Design review of an antibody Fv against a Bacteroidales S24/S26 peptidase-domain protein

The target is a Peptidase S24/S26A/S26B/S26C domain-containing protein from Bacteroidales.

Target sequence: MADIDDLKQFRPVIDLNAELVRHPEATFYGRVAGDSLSDAGLHDGDVLVIDRSLEPSDGSLVVCFADGEFRAGYMSVRRDGVWLVPAAGDRGAVRLDGEGRVPVWGVVTYVIKNVSP

Starting Fv, with the heavy (HC) and light (LC) variable domains each numbered sequentially: VH: EVQLVQSGAEVKKPGASVKVSCKASGYTFTDYSQHWVRQAPGQGLEWMGRINLKSGTTNYAQKFQGRVTMTRDTSISTAYMELSRLRSDDTAVYYCARGSMQYWGQGTLVTVSS VL: QSVLTQPPSVSEAPRQRVTISCSGSSSLDPSVFVHWYQQLPGKAPKLLIYYDNYRPAGVSDRFSGSKSGTSASLAISGLQSEDEADYYCAAIFPIEMTTVFGGGTKLTVL

The predicted pose of the binder on its target:
């Protein structure tokens, strides 16, 4: 019979602000609207924790402000340049370096999903 | 090639409304937001607002709240700006512009005179 | 209610450098972008600088932009008579989804 003491002691307190918000003065929150970001794993109602103090790297989930709209996707460092790979849809990747570039606005560090019905 | 073609010049009396159209070609219309900017004779540029062409969501400059309405018809790739209760100081050239405002329409002169 | 202040005019001799300032009533920190436009008489504005200091394709490297604190600057080096125009800064507020133009600066090349 499994010993009841095999259960690990749960941490009694998790301070979500301390865990999730490392740079409070540079942290912003966005709520995903619609399904345009679903290929990035971001669904309607998800809350993004965005840190504007971080330097993005290959594979970072990032937000940019392109052509008057916020866009999210994964940063992809390729031989032909650095790209934000958008969710599936009717638009192409956003260039993050070189000619026609758009700056990264912030790095998404956490996605808060509401999984209740 | 990207083009934004606006409707022709209009002459209006005070109290009337005007609706300027902006037909887009050379790109996927709903991929970009669209801005409206006006310029009175001898004056600077004045941002009026923008519209998300996919959702129809708008953001207006505070000065125009309650008088401006921006809409679009995605089936003909055309955006519209309507300004109501016109007065003489609304005389200006009205421009539409795409997204980052790199591409501009030719401008539409609206003259408001009694 | 943001206001962008530009000098009404600047002038400088050919081949020299001129700087046009754009000052906000509040901080133009990294969350706010500044674009610059050139407007020749009778023409629609032309984008010179976007996202503070990026140049679109086809814009000469004689044009450069910078932003610090509450102000931004457009610099034009190697002045040419063709540079005589009106120049506008615009502050882009992504969170508010709004844009504010400066009052414009008339550049005269002496």
């Amino acid at each position: 019979m499994a010993d009841i003491d095999d259960l690990k002691q749960f941490r009694p307190v998790i301070d979500l602000n301390a865990e999730l918000v490392r740079h409070p003065e540079a942290t912003f929150y966005g709520r995903v609207a619609g399904d345009s970001l679903s290929d990035a794993g971001l669904h309607d109602g998800d809350v993004l924790v965005i840190d504007r103090s971080l330097e993005p790297s290959d594979g970072s989930l990032v937000v940019c402000f392109a052509d008057g709209e916020f866009r999210a996707g994964y940063m992809s460092v390729r031989r032909d340049g650095v790209w934000l790979v958008p969710a599936a849809g009717d638009r192409g990747a956003v260039r993050l370096d070189g000619e026609g570039r758009v700056p990264v606005w912030g790095v998404v560090t956490y996605v808060i999903k509401n999984v209740s019905p | 090639e990207v083009q934004l073609v606006q409707s022709g010049a209009e002459v209006k009396k005070p109290g009337a409304s005007v609706k300027v159209s902006c037909k887009a070609s050379g790109y996927t219309f709903t991929d970009y937001s669209q801005h409206w900017v006006r310029q009175a004779p001898g004056q600077g540029l004045e941002w009026m607002g923008r519209i998300n062409l996919k959702s129809g969501t708008t953001n207006y400059a505070q000065k125009f709240q309650g008088r401006v309405t921006m809409t679009r018809d995605t089936s003909i790739s055309t955006a519209y700006m309507e300004l109501s209760r016109l007065r003489s100081d609304d005389t200006a050239v009205y421009y539409c512009a795409r997204g980052s405002m790199q591409y501009w329409g030719q401008g539409t002169l609206v003259t408001v005179s009694s | 209610q943001s206001v962008l202040t530009q000098p009404p005019s600047v002038s400088e001799a050919p081949r020299q450098r001129v700087t046009i300032s754009c000052s906000g009533s509040s901080s133009l920190d990294p969350s706010v972008f500044v674009h610059w436009y050139q407007q020749l008489p009778g023409k629609a504005p032309k984008l010179l600088i976007y996202y503070d200091n990026y140049r679109p394709a086809g814009v000469s490297d004689r044009f450069s932009g910078s932003k610090s604190g509450t102000s931004a600057s457009l610099a034009i080096s190697g002045l040419q008579s063709e540079d005589e125009a009106d120049y506008y800064c615009a502050a882009i507020f992504p969170i508010e989804m709004t844009t504010v133009f400066g009052g414009g600066t008339k550049l005269t090349v002496l």

Every structure and every effect on binding described here comes from computation, not from experiment.

The first mutant, HC Asn52Tyr in CDR-H2, ranks about level with the starting design. Asn52 hydrogen-bonds to target Glu69, whereas the tyrosine rests against it. HC Ser33 picks up a hydrogen bond to Glu69, and HC Arg50 loses its bond to the backbone of target Gly68. These changes may roughly cancel, and the edit is not kept.

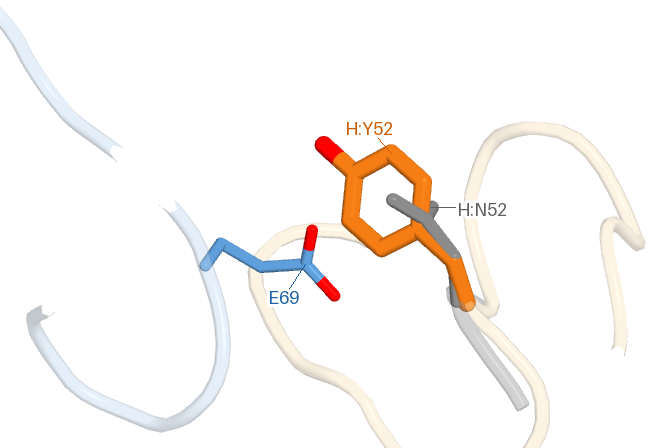
HC Asn52Tyr beside target Glu69, with the old side chain in gray, the new one in orange and target residues in blue. Dashes in these pictures mark polar contacts in a single prediction; the text counts only contacts that most of the models share.

With LC Phe33Asp in CDR-L1, predicted binding is far weaker. The phenylalanine lies against target Pro103 and Trp105, and without it the Fv has no reliably modelled placement. A short, charged side chain is probably a poor partner for these nonpolar rings. Phe33 stays.

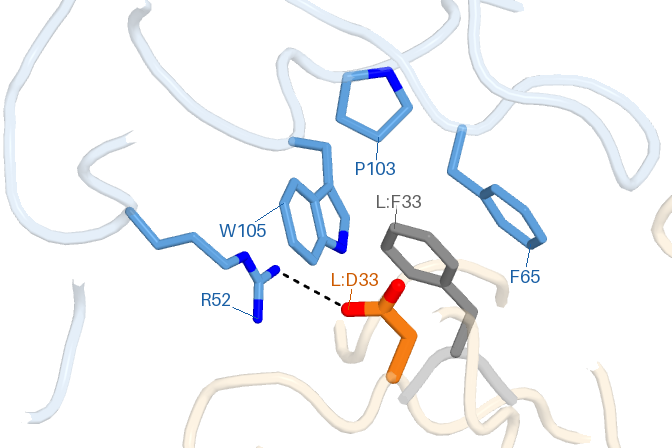
LC Phe33Asp with target Arg52, Phe65, Pro103 and Trp105.

HC Ser33Thr, in CDR-H1, leaves predicted affinity essentially unchanged. Serine hydrogen-bonds to the backbone of target Asp67, while threonine bonds to target Glu69 and sits against Gly68 and Glu69. LC Ile92 gains contact with target Phe65, but the hydrogen bonds from HC Asp31 to target Arg71 and from HC Arg50 to target Gly68 disappear. The extra methyl group seems tolerated without benefit, so serine is retained.

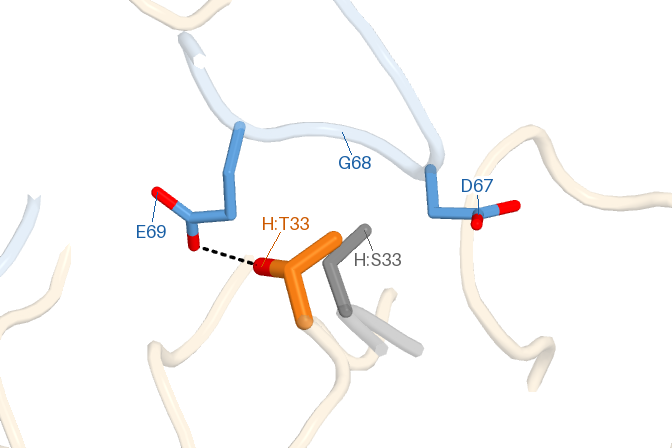
HC Ser33Thr with target Asp67, Gly68 and Glu69.

The CDR-L2 mutant LC Tyr51Phe ranks far lower than the starting design. Tyr51 hydrogen-bonds to the backbone of target Phe65 while its ring covers target Val102 and Pro103. Phenylalanine lacks only the hydroxyl, yet the complex can no longer be modelled with confidence. This suggests that the hydrogen bond helps anchor the Fv, and the tyrosine stays.

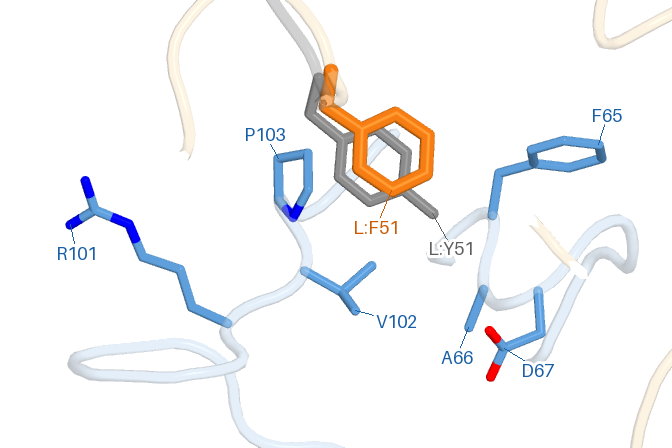
LC Tyr51Phe, laid onto the earlier design's pose, with target Phe65, Ala66, Asp67 and Arg101 to Pro103.

Predicted binding hardly moves with HC Asp31Ala in CDR-H1. The aspartate forms a salt bridge with target Arg91, and its backbone hydrogen-bonds to target Arg71. Alanine makes no lasting contact, so these interactions apparently contribute little, as is common for polar contacts that compete with water. The edit is set aside.

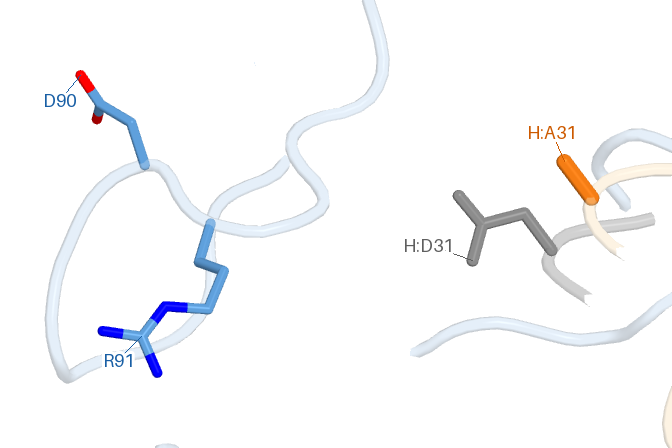
HC Asp31Ala with target Asp90 and Arg91.

HC Ser33Pro lowers predicted affinity. Proline lies against target Asp67 and Gly68 but cannot replace serine's hydrogen bond to the Asp67 backbone, and HC Asp31 loses its bond to target Arg71. Since the tolerated threonine also gives up both bonds but finds Glu69 instead, the likely problem is that proline offers this loop no donor at all. Its rigid backbone may add to the cost, and serine remains.

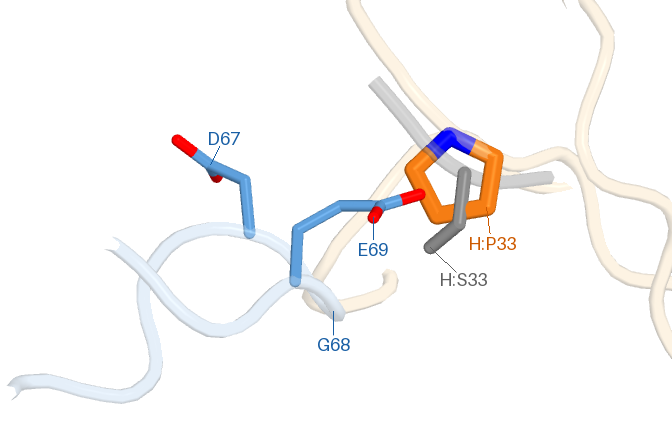
HC Ser33Pro with target Asp67, Gly68 and Glu69.

HC Asp31Gln ranks about the same as the starting design. Glutamine preserves the backbone hydrogen bond to target Arg71 but not the salt bridge with target Arg91, and LC Ile92 comes into contact with target Phe65. As with alanine, the negative charge looks dispensable. The starting design is still the best design so far.

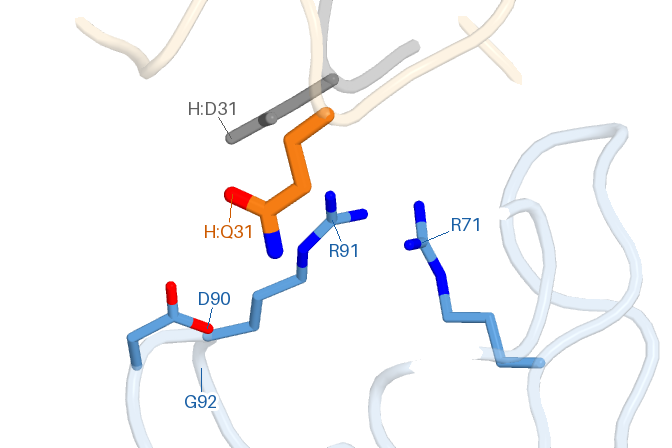
HC Asp31Gln with target Arg71, Asp90, Arg91 and Gly92.

For LC Ser31Thr, in CDR-L1, predicted binding is stronger. Serine only grazes target Arg52 and Trp105, whereas threonine packs against both and reaches target Phe28. The added methyl group plausibly fills space beside the aromatic rings. LC Ile92 also meets target Phe65, but that contact appears in mutants with unchanged rank and is a less likely cause. This becomes the best design so far.

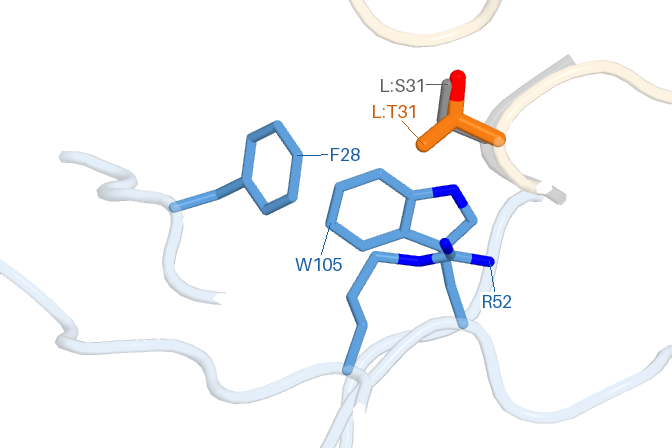
LC Ser31Thr with target Phe28, Arg52 and Trp105.

On that background, HC Ser33Tyr ranks far lower. The serine bonds to the backbone of target Asp67 and touches target Glu69, while the tyrosine mutant yields no dependable arrangement of the complex. Tyrosine has a hydroxyl too, but carries it on a large ring that probably cannot fit against this loop. The edit is dropped.

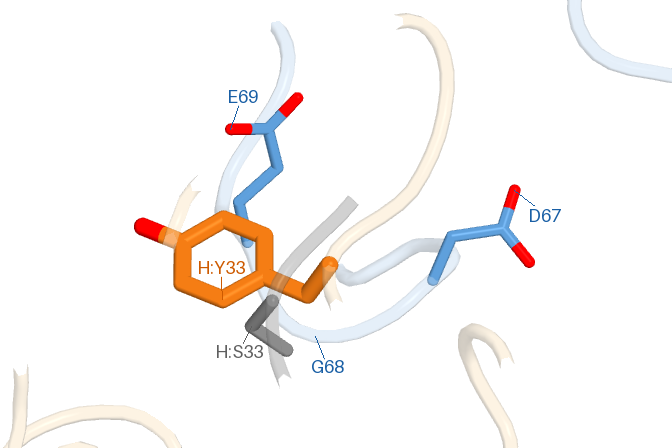
HC Ser33Tyr with target Asp67, Gly68 and Glu69.

Predicted affinity is higher with LC Pro30Asp in CDR-L1. Proline hydrogen-bonds to target Arg52 through its backbone. Aspartate keeps that bond and adds a salt bridge to the same arginine, which is the likely source of the gain. The edit joins LC Ser31Thr in the best design so far.

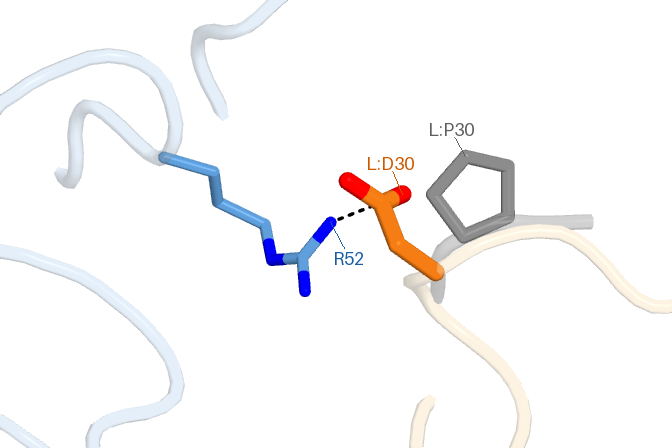
LC Pro30Asp with target Arg52.

HC Arg50Gly, in CDR-H2, weakens predicted binding. The arginine forms a salt bridge with target Glu69, and glycine makes no persistent contact. HC Ser33 also loses its hydrogen bond to the backbone of target Asp67. Arg50 appears to complement this acidic loop and perhaps to steady the contacts around it, so it stays.

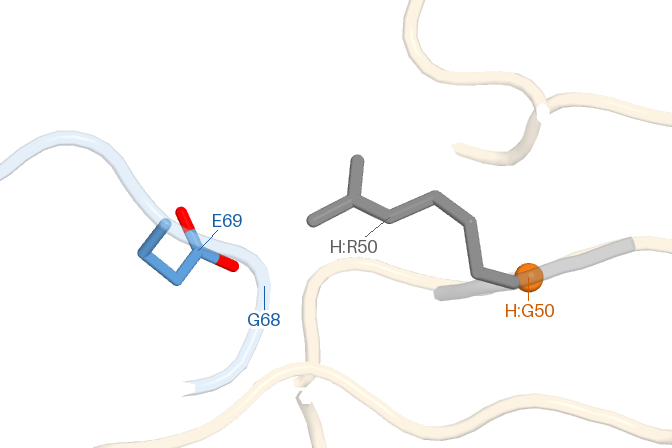
HC Arg50Gly with target Gly68 and Glu69.

LC Tyr51His ranks lower than the best design so far. Histidine preserves the hydrogen bond to the backbone of target Phe65 and the contact with target Pro103, but no longer reaches target Val102. Elsewhere, LC Tyr54 loses Val102, LC Phe33 loses Pro103, and HC Ser33 loses its bond to target Asp67. Taken with the phenylalanine mutant, this suggests that the position needs both a donor and a full-sized ring. Tyrosine supplies both and is retained.

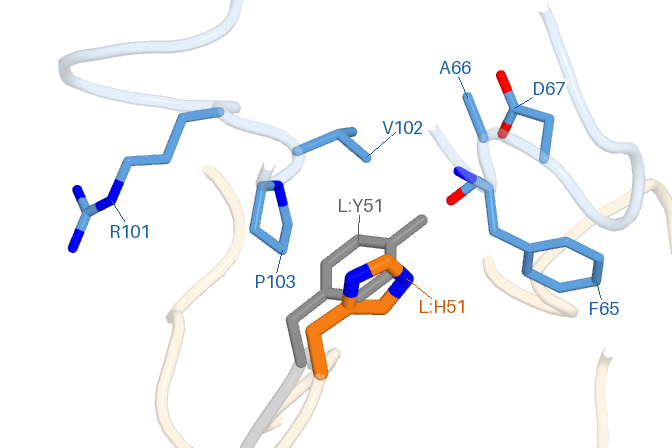
LC Tyr51His with target Phe65, Ala66, Asp67 and Arg101 to Pro103.

With LC Pro94Phe in CDR-L3, predicted affinity is much lower. Proline sits against target Phe65 and Phe70, and phenylalanine touches both as well as target Trp105. The neighbors rearrange, however. LC Asp30 moves its backbone hydrogen bond from target Arg52 to Trp105, LC Thr31 leaves Arg52, and LC Phe33 leaves target Pro103. New packing of Asp30 on Arg52 and of LC Tyr50 on target Arg101 does not compensate. The larger ring probably displaces CDR-L1, or CDR-L3 may depend on proline for its shape. Pro94 stays.

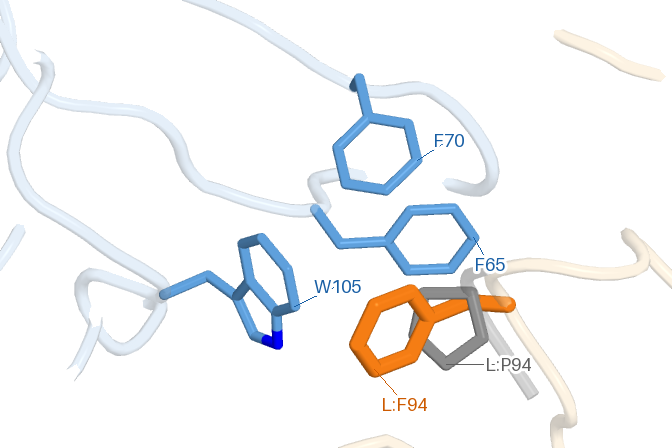
LC Pro94Phe with target Phe65, Phe70 and Trp105.

LC Phe33Tyr strengthens predicted binding. In the best design so far, Phe33 touches target Phe65, Pro103 and Trp105. Tyrosine keeps Pro103 and Trp105 but not Phe65, and HC Asn52 gains packing against target Glu69. The new hydroxyl shows no hydrogen bond to the target, so the contacts do not clearly explain the gain. The edit is carried forward with the other two LC edits.

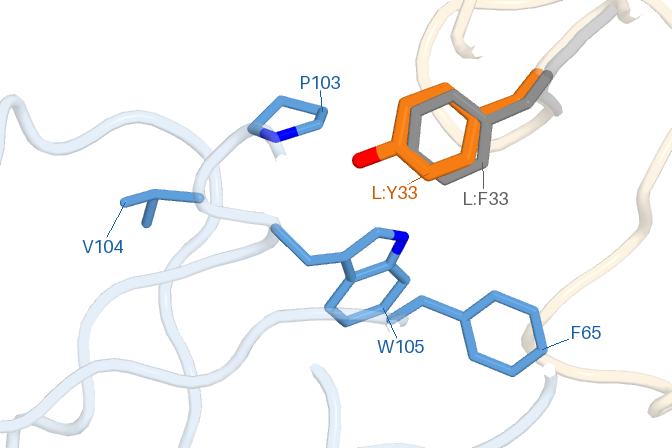
LC Phe33Tyr with target Phe65, Pro103, Val104 and Trp105.

HC Gln102Asp, in CDR-H3, makes no appreciable difference to predicted affinity. Neither side chain holds a stable contact with the target. HC Ser33 gains a hydrogen bond between its backbone and that of target Asp67, along with contact with target Gly68, to no evident benefit. Glutamine is kept.

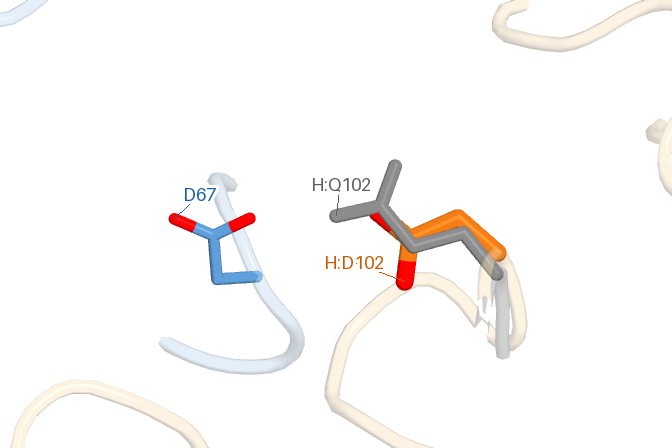
HC Gln102Asp with target Asp67.

The best design overall carries LC Pro30Asp/Ser31Thr/Phe33Tyr, all in CDR-L1, with the HC unchanged. It ranks far higher than the starting design, although its modelled interface is only moderately confident.

Final sequence: VH: EVQLVQSGAEVKKPGASVKVSCKASGYTFTDYSQHWVRQAPGQGLEWMGRINLKSGTTNYAQKFQGRVTMTRDTSISTAYMELSRLRSDDTAVYYCARGSMQYWGQGTLVTVSS VL: QSVLTQPPSVSEAPRQRVTISCSGSSSLDDTVYVHWYQQLPGKAPKLLIYYDNYRPAGVSDRFSGSKSGTSASLAISGLQSEDEADYYCAAIFPIEMTTVFGGGTKLTVL

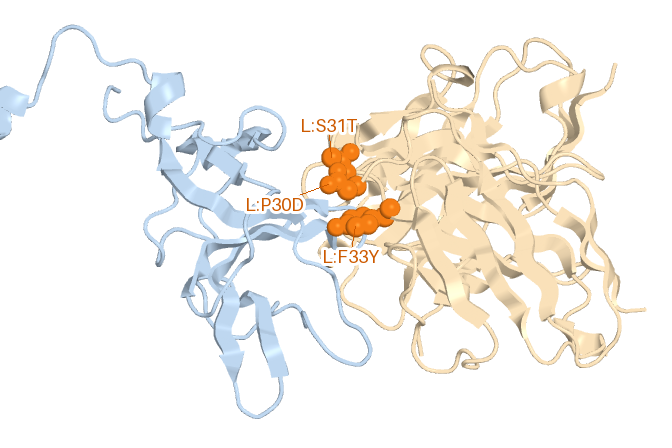
The whole final complex, with the target in pale blue, the binder in pale orange and the side chains that differ from the start as orange spheres.

The predictions favor a binder that covers the target's nonpolar surface with closely fitted LC side chains. Target Pro103 and Trp105 call for an aromatic ring at LC 33, with tyrosine ahead of phenylalanine. LC 51 favors tyrosine, which both bonds to the backbone of target Phe65 and covers target Val102 and Pro103. Compact residues suit LC 94, where proline meets target Phe65 and Phe70, and LC 31, where threonine meets target Phe28 and Arg52. HC Tyr32 and LC Tyr54, Ala57, Ile92, Ile95 and Met97 also contact the target, but their importance is untested.

Around that surface, the predictions favor complementary charges at specific sites: aspartate at LC 30 for target Arg52, and arginine at HC 50 for target Glu69. The target loop from Asp67 to Glu69 also prefers a small hydrogen-bond donor, serine or threonine, at HC 33. The edits tried at HC 31, 52 and 102 make little difference. The changes to avoid are aspartate at LC 33, loss of the hydroxyl or a smaller ring at LC 51, removal of the HC Arg50 side chain, proline at HC 33, and bulky rings at HC 33 or LC 94.